# Reading a minibinder interface on a RelE/ParE toxin

The target is a RelE/ParE family toxin from a type II toxin-antitoxin system of Methanosarcinales. Every structure and binding effect here is computed, not measured.

Target sequence: MTYRVVTTPRFEKETKVLFKKDPVLFNRFKKAATSIRDNPECGKPLRNVLKGYRRVHVGHFVLIYEIDGDNNIITLVSFTHHDKAY

Starting design: MELEEIVKEVKKLDKLSDKEIKELIKKIRKYAKVNKSDEDALTELILIKEKARKIAKRAKKSGKLSKRKIKKIEELLEMIEELIEEVIEKNQ

Structure prediction before any mutation:
Amino acid sequence: MTYRVVTTPRFEKETKVLFKKDPVLFNRFKKAATSIRDNPECGKPLRNVLKGYRRVHVGHFVLIYEIDGDNNIITLVSFTHHDKAY
Amino acid sequence: MELEEIVKEVKKLDKLSDKEIKELIKKIRKYAKVNKSDEDALTELILIKEKARKIAKRAKKSGKLSKRKIKKIEELLEMIEELIEEVIEKNQ
């Protein structure tokens, strides 16, 4: 099964400046997105009531995504810093 | 249980009374405080914020809610954002 990775206009808007400013981070993000597409279960699953969401770390950021197994769609939900070193 | 309750109420945020929104704020604050060292809680708060934001945006576009109610929902969003920053600072 091949998953399609999608973003929202909000995700694009929130990450555009960040990725332009930090090309190394953008490259890491792209590798993470590819890994998620090829192996959606690579991220840590969220608890019970938030079933279907997973997260991975990309540098100092957490990438949260949702798996829609019925439609083979992965939606990138949020790319948010997770520590103050950034 | 507490996370389940929070998520359930956030999904119907535009239908909650002022009192229910006030209680939801208290529940989210308590959850964040109890779990301040938990990276899973950080991820959960981010998702809760995104769900609340989506409902607020939809409610604002629809025109079905008063400006006062929309402002109260936006205050909840701001509080969640502050909690997220506090959790980040305490975890790192």

The 92-residue binder lays its third helix across the target's strands. Binder Thr43, Ile46 and Leu47 cover a hydrophobic patch that includes target Leu46, Leu50, Tyr53 and Ile64. Nearby, binder Asp38, Glu39, Asp40 and Glu44 pair with target Lys44, Arg47 and Arg55. Helix 1 rests on target Val49, and the binder's C-terminal end meets target His81 to Lys84.

Each mutant carries swaps in the binder and is compared with the template, the best design so far.

## 1. Positions 40 and 47

Threonine in place of Asp40, with phenylalanine in place of Leu47, is likely to be very detrimental to binding. No reliable pose emerges. Threonine cannot reproduce the salt bridges to target Lys44 and Arg55, and phenylalanine may crowd target Leu50 and Tyr53. Either could be responsible.

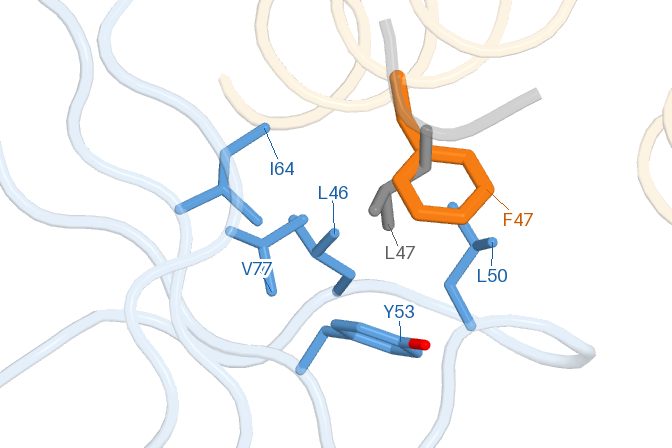
Phenylalanine in place of Leu47 near target Leu50, Tyr53 and Ile64, with the old side chain gray, the new one orange and target residues blue. Throughout, dashed lines are the polar contacts of just the one model drawn; the text goes by what most predictions agree on, which may be fewer bonds.

## 2. Positions 11 and 47

Arginine in place of Lys11, with valine in place of Leu47, is worth a look because it improves predicted binding. Valine keeps leucine's contacts with target Leu50 and Tyr53 and adds Ile64, suggesting that a compact side chain seats well here. Arginine only grazes target Val49. This mutant becomes the template.

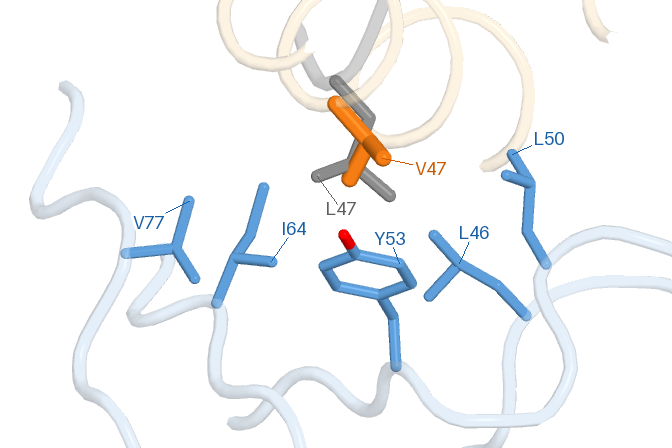
Valine in place of Leu47 among target Leu50, Tyr53 and Ile64.

## 3. Positions 31, 40 and 50

With methionine in place of Tyr31, tyrosine in place of Asp40 and arginine in place of Glu50, the binder is predicted to bind far less readily. Its placement is uncertain. The swaps remove a hydroxyl that bonded to target Arg47 and an acid that paired with target Lys44. Glu50 sat near the like charge of target Glu14, but reversing its charge does not rescue this combination.

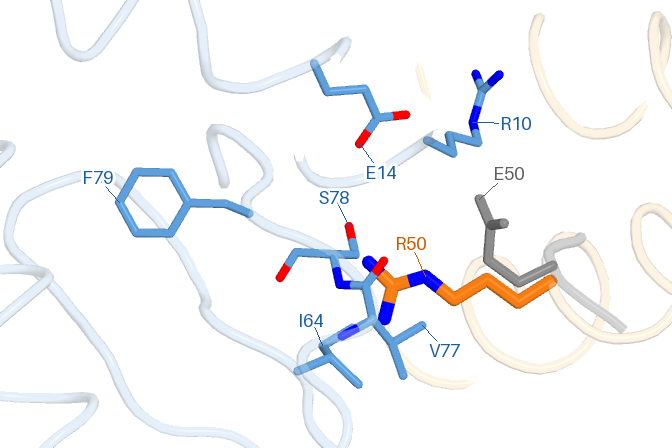
Arginine in place of Glu50, laid onto the template's pose near target Arg10, Glu14 and Val77.

## 4. Positions 41, 44 and 51

Our model suggests that valine in place of Ala41, tyrosine in place of Glu44 and proline in place of Lys51 greatly hinder recognition. Valine loses alanine's faint touch on target Arg47, while tyrosine lies against that arginine without a salt bridge. Proline, a helix breaker, gives up the hydrogen bond and nearly all contact with target Tyr53. The pose shifts.

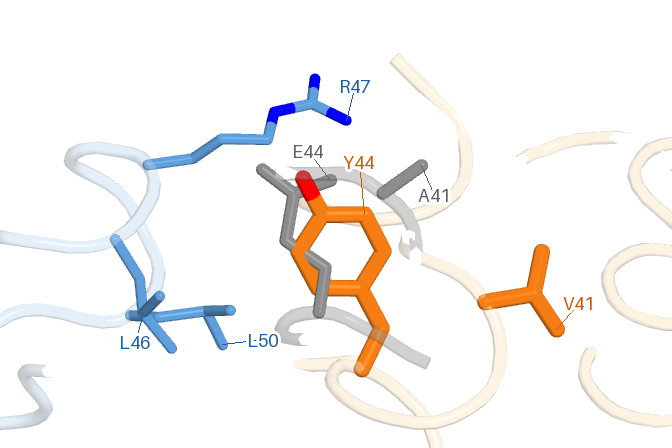
Tyrosine in place of Glu44 and valine in place of Ala41, beside target Leu46, Arg47 and Leu50.

## 5. Positions 38, 42 and 46

Now take serine in place of Asp38, arginine in place of Leu42 and glutamine in place of Ile46: predicted binding is far worse, with no dependable pose. Asp38 paired with target Arg47, Leu42 leaned on target His82, and Ile46 covered target Ile64 and Thr80. Polar replacements plausibly suit those last surfaces poorly.

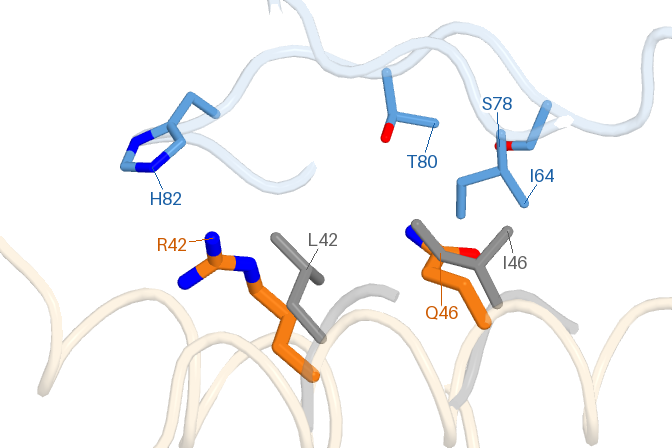
Glutamine in place of Ile46 and arginine in place of Leu42, near target Ile64, Thr80 and His82.

## 6. Positions 51 and 81

Arginine in place of Lys51, with isoleucine in place of Glu81, is likely to harm binding severely. Arginine still hydrogen-bonds to target Tyr53 but no longer lies against it. Isoleucine loses a marginal contact with target Arg10. Packing on target His57 and His82 also disappears, so the damage may extend beyond the swapped sites.

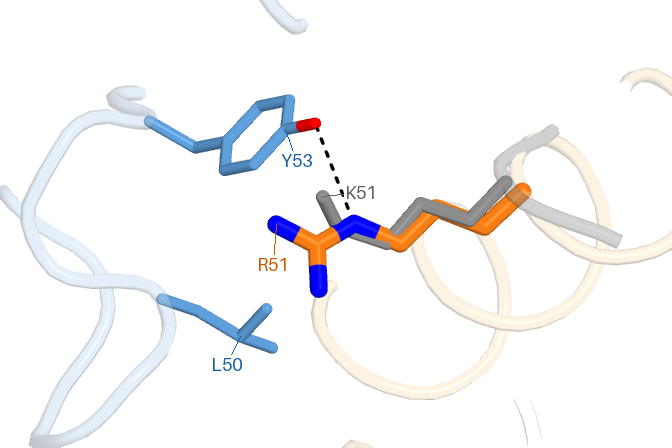
Arginine in place of Lys51 beside target Leu50 and Tyr53.

## 7. Positions 39 and 50

Leucine in place of Glu39, with isoleucine in place of Glu50, is worth a look because it sharply impairs predicted binding. The model cannot settle on a pose. Leucine cannot make glutamate's hydrogen bond to target His57, and a greasier position 50, beside target Val77, evidently does not compensate.

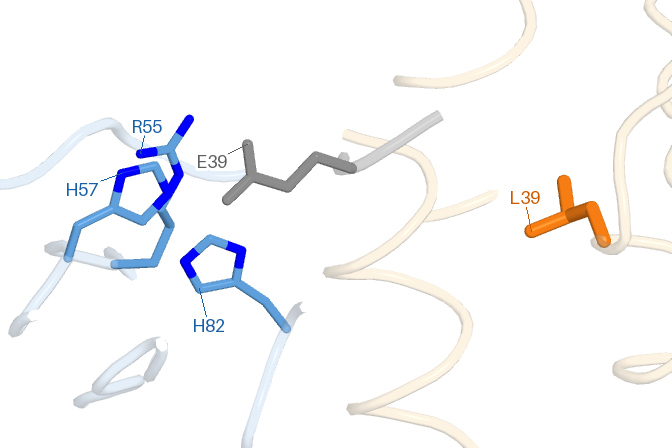
Leucine in place of Glu39, laid onto the template's pose near target Arg55, His57 and His82.

## 8. Positions 44 and 50

With glutamine in place of both Glu44 and Glu50, the binder is expected to bind less readily. Gln44 packs against target Leu46, Arg47 and Leu50 but loses the salt bridge to Arg47. Gln50 stays on target Val77 and sheds the repulsion from Glu14. The lost ion pair may outweigh that relief.

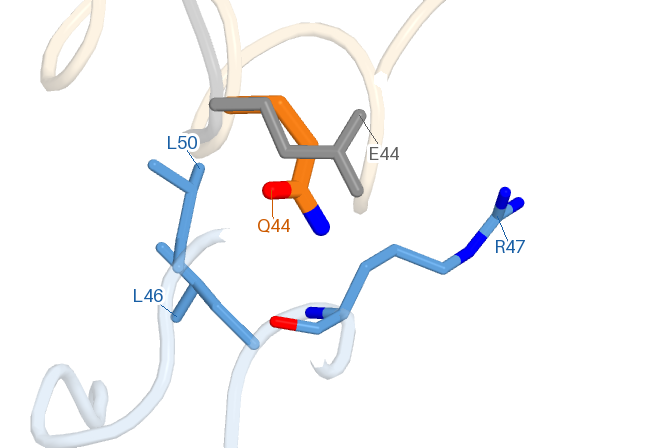
Glutamine in place of Glu44 beside target Leu46, Arg47 and Leu50.

## 9. Positions 44 and 92

Our model suggests that leucine in place of Glu44, with isoleucine in place of Gln92, hinders recognition. Leucine retains contact with target Leu50 but not the salt bridge to Arg47. Isoleucine lets go of target Lys84, and the pose shifts. Hydrophobic contact alone seems insufficient at position 44.

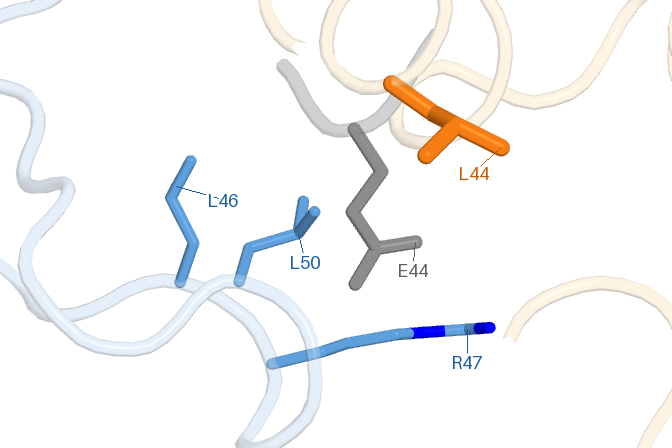
Leucine in place of Glu44 beside target Leu46, Arg47 and Leu50.

## 10. Positions 49 and 50

Consider tyrosine in place of Lys49 and glutamine in place of Glu50: predicted binding is much worse. Position 49 has no steady contact before or after, and Gln50 remains on target Val77. Binder Asp38 loses its salt bridge to target Arg47, but the local contacts do not explain so large a drop.

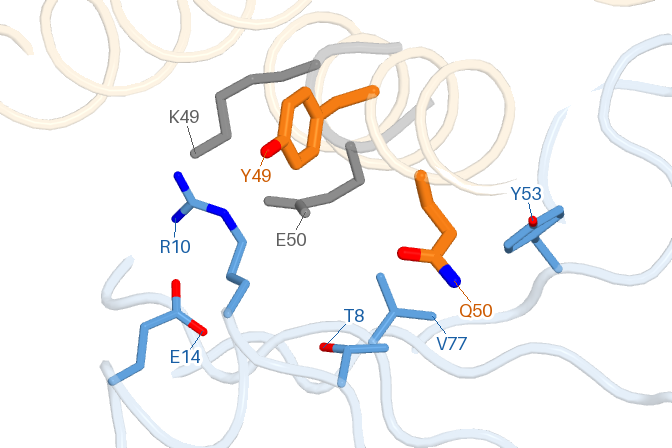
Glutamine in place of Glu50 and tyrosine in place of Lys49, near target Arg10, Glu14 and Val77.

## 11. Positions 44 and 92

Glutamine in place of Glu44, with phenylalanine in place of Gln92, is likely to be strongly detrimental to binding. No trustworthy pose is found. The charge facing target Arg47 is gone again. Since Gln44 was less damaging in mutant 8, the bulky ring replacing a contact with target Lys84 may add to the loss.

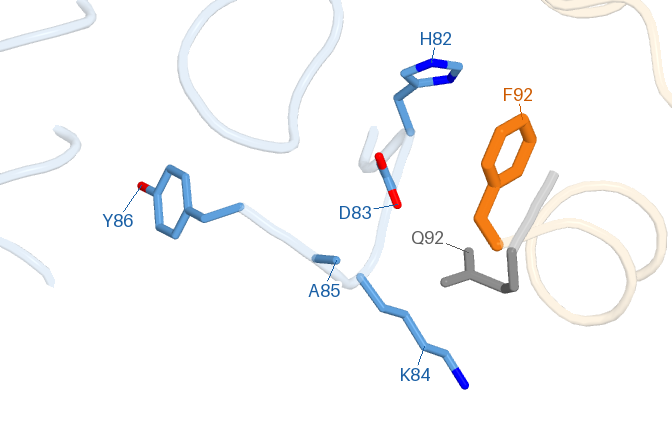
Phenylalanine in place of Gln92 near target His82, Asp83 and Lys84.

## 12. Positions 9 and 54

Methionine in place of Glu9, with arginine in place of Lys54, is worth a look because it greatly improves predicted binding. Lysine had no steady partner, whereas arginine forms a salt bridge with target Glu66, perhaps through its longer reach. Position 9 makes no steady contact either way, so arginine is the likelier cause, though it is not tested alone.

Elsewhere, binder Glu39 gains a salt bridge to target Arg55, Glu50 meets target Thr8, and Arg53 meets target Pro9, while Asp38 releases target Arg47. Both swaps enter the template.

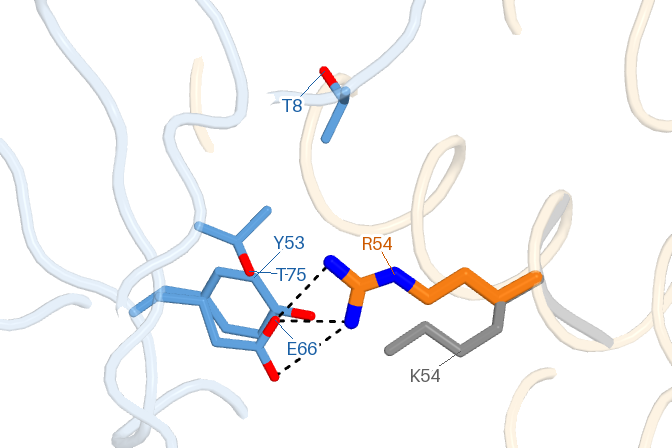
Arginine in place of Lys54 near target Tyr53 and Glu66, with the old binder laid onto the new pose.

## 13. Positions 50 and 54

With phenylalanine in place of Glu50 and serine in place of Arg54, the binder is predicted to bind much less readily. Phenylalanine keeps target Val77 and trades Thr8 for Tyr53. Serine is too short to reach target Glu66. This supports a role for that salt bridge without isolating it.

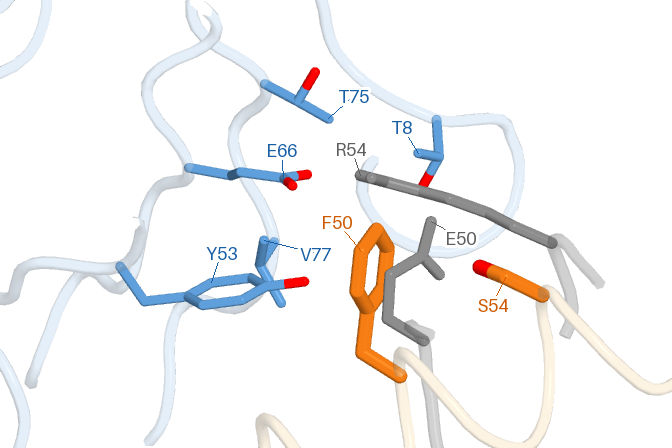
Phenylalanine in place of Glu50 and serine in place of Arg54, near target Thr8, Tyr53, Glu66 and Val77.

## 14. Positions 39 and 50

Our model suggests that glutamine in place of Glu39, with aspartate in place of Glu50, badly hinders recognition. Gln39 abandons target Arg55 and His57 for Asp83. Asp50 gains a hydrogen bond to target Tyr53 but loses Thr8. Charge at 39 and length at 50 may both matter.

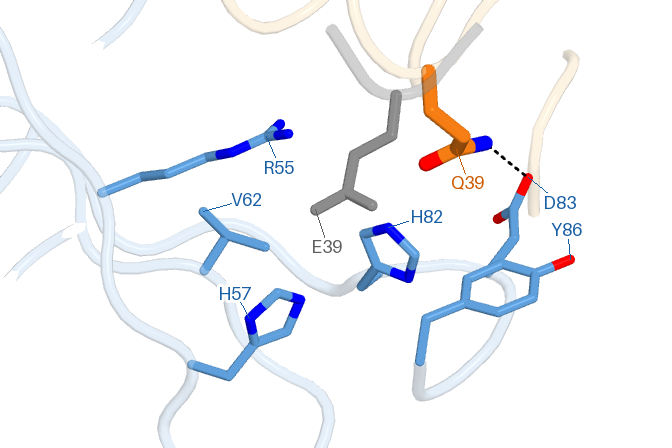
Glutamine in place of Glu39 near target Arg55, His57 and Asp83.

## 15. Positions 49 and 50

Take glutamine in place of both Lys49 and Glu50: predicted binding is far worse. Gln49 turns a repulsion from target Arg10 into a hydrogen bond, which looks helpful. However, Gln50 loses target Thr8, and contacts with target Pro9 and Leu50 lapse elsewhere. One attractive new bond says little about the whole interface.

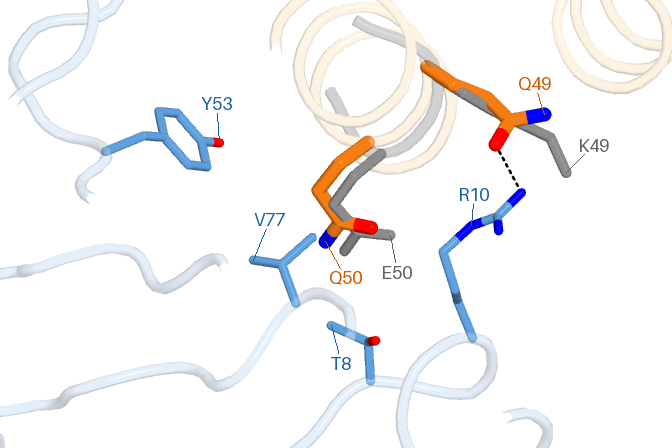
Glutamine in place of Glu50 and Lys49, near target Thr8, Arg10 and Val77.

## 16. Positions 31, 43 and 51

Phenylalanine in place of Tyr31, valine in place of Thr43 and isoleucine in place of Lys51 are likely, together, to benefit binding. Valine exchanges threonine's hydroxyl for a methyl, keeping target Ile64 and adding Leu46. Isoleucine lies on target Tyr53 as lysine did, but without a charge. Position 31 still only brushes target Arg47. A better hydrophobic match may explain the gain, and all three swaps are kept.

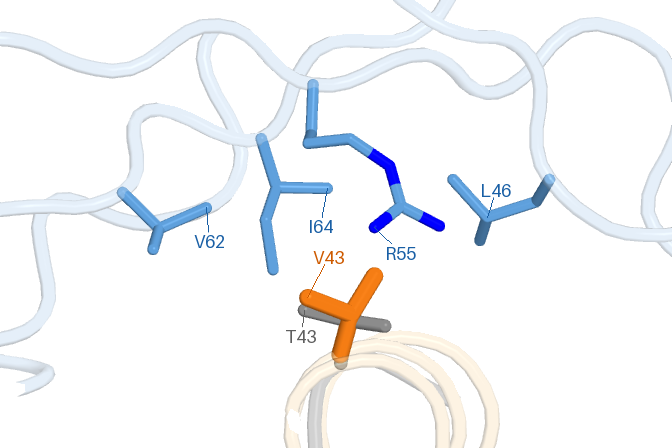
Valine in place of Thr43 among target Leu46, Arg55, Val62 and Ile64.

## What this target wants

Mutant 16 is the best design overall, with a confidently modelled interface and far better predicted binding than the start. It carries Met9, Arg11, Phe31, Val43, Val47, Ile51 and Arg54.

Final design: MELEEIVKMVRKLDKLSDKEIKELIKKIRKFAKVNKSDEDALVELIVIKEIARRIAKRAKKSGKLSKRKIKKIEELLEMIEELIEEVIEKNQ

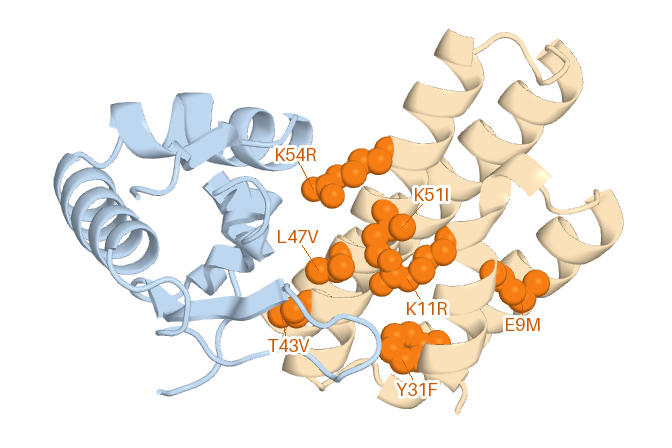
The final complex, with the target pale blue, the binder pale orange and side chains that differ from the start as orange spheres.

The predictions favor compact hydrophobic side chains at binder positions 43, 46, 47 and 51, covering target Leu46, Leu50, Tyr53 and Ile64. Around this patch they favor charged partners: binder Glu39 and Asp40 for target Arg55, Glu44 for target Arg47, and Arg54 for target Glu66. They also favor keeping binder Glu50 against target Thr8 and Val77, since every mutant replacing it fares worse.

Because swaps always come in groups, individual assignments remain inferences. With that caution, the predictions argue against neutralizing the acids on helix 3, shortening Arg54, or placing a bulky ring at 47, a polar group at 46, or proline or arginine at 51.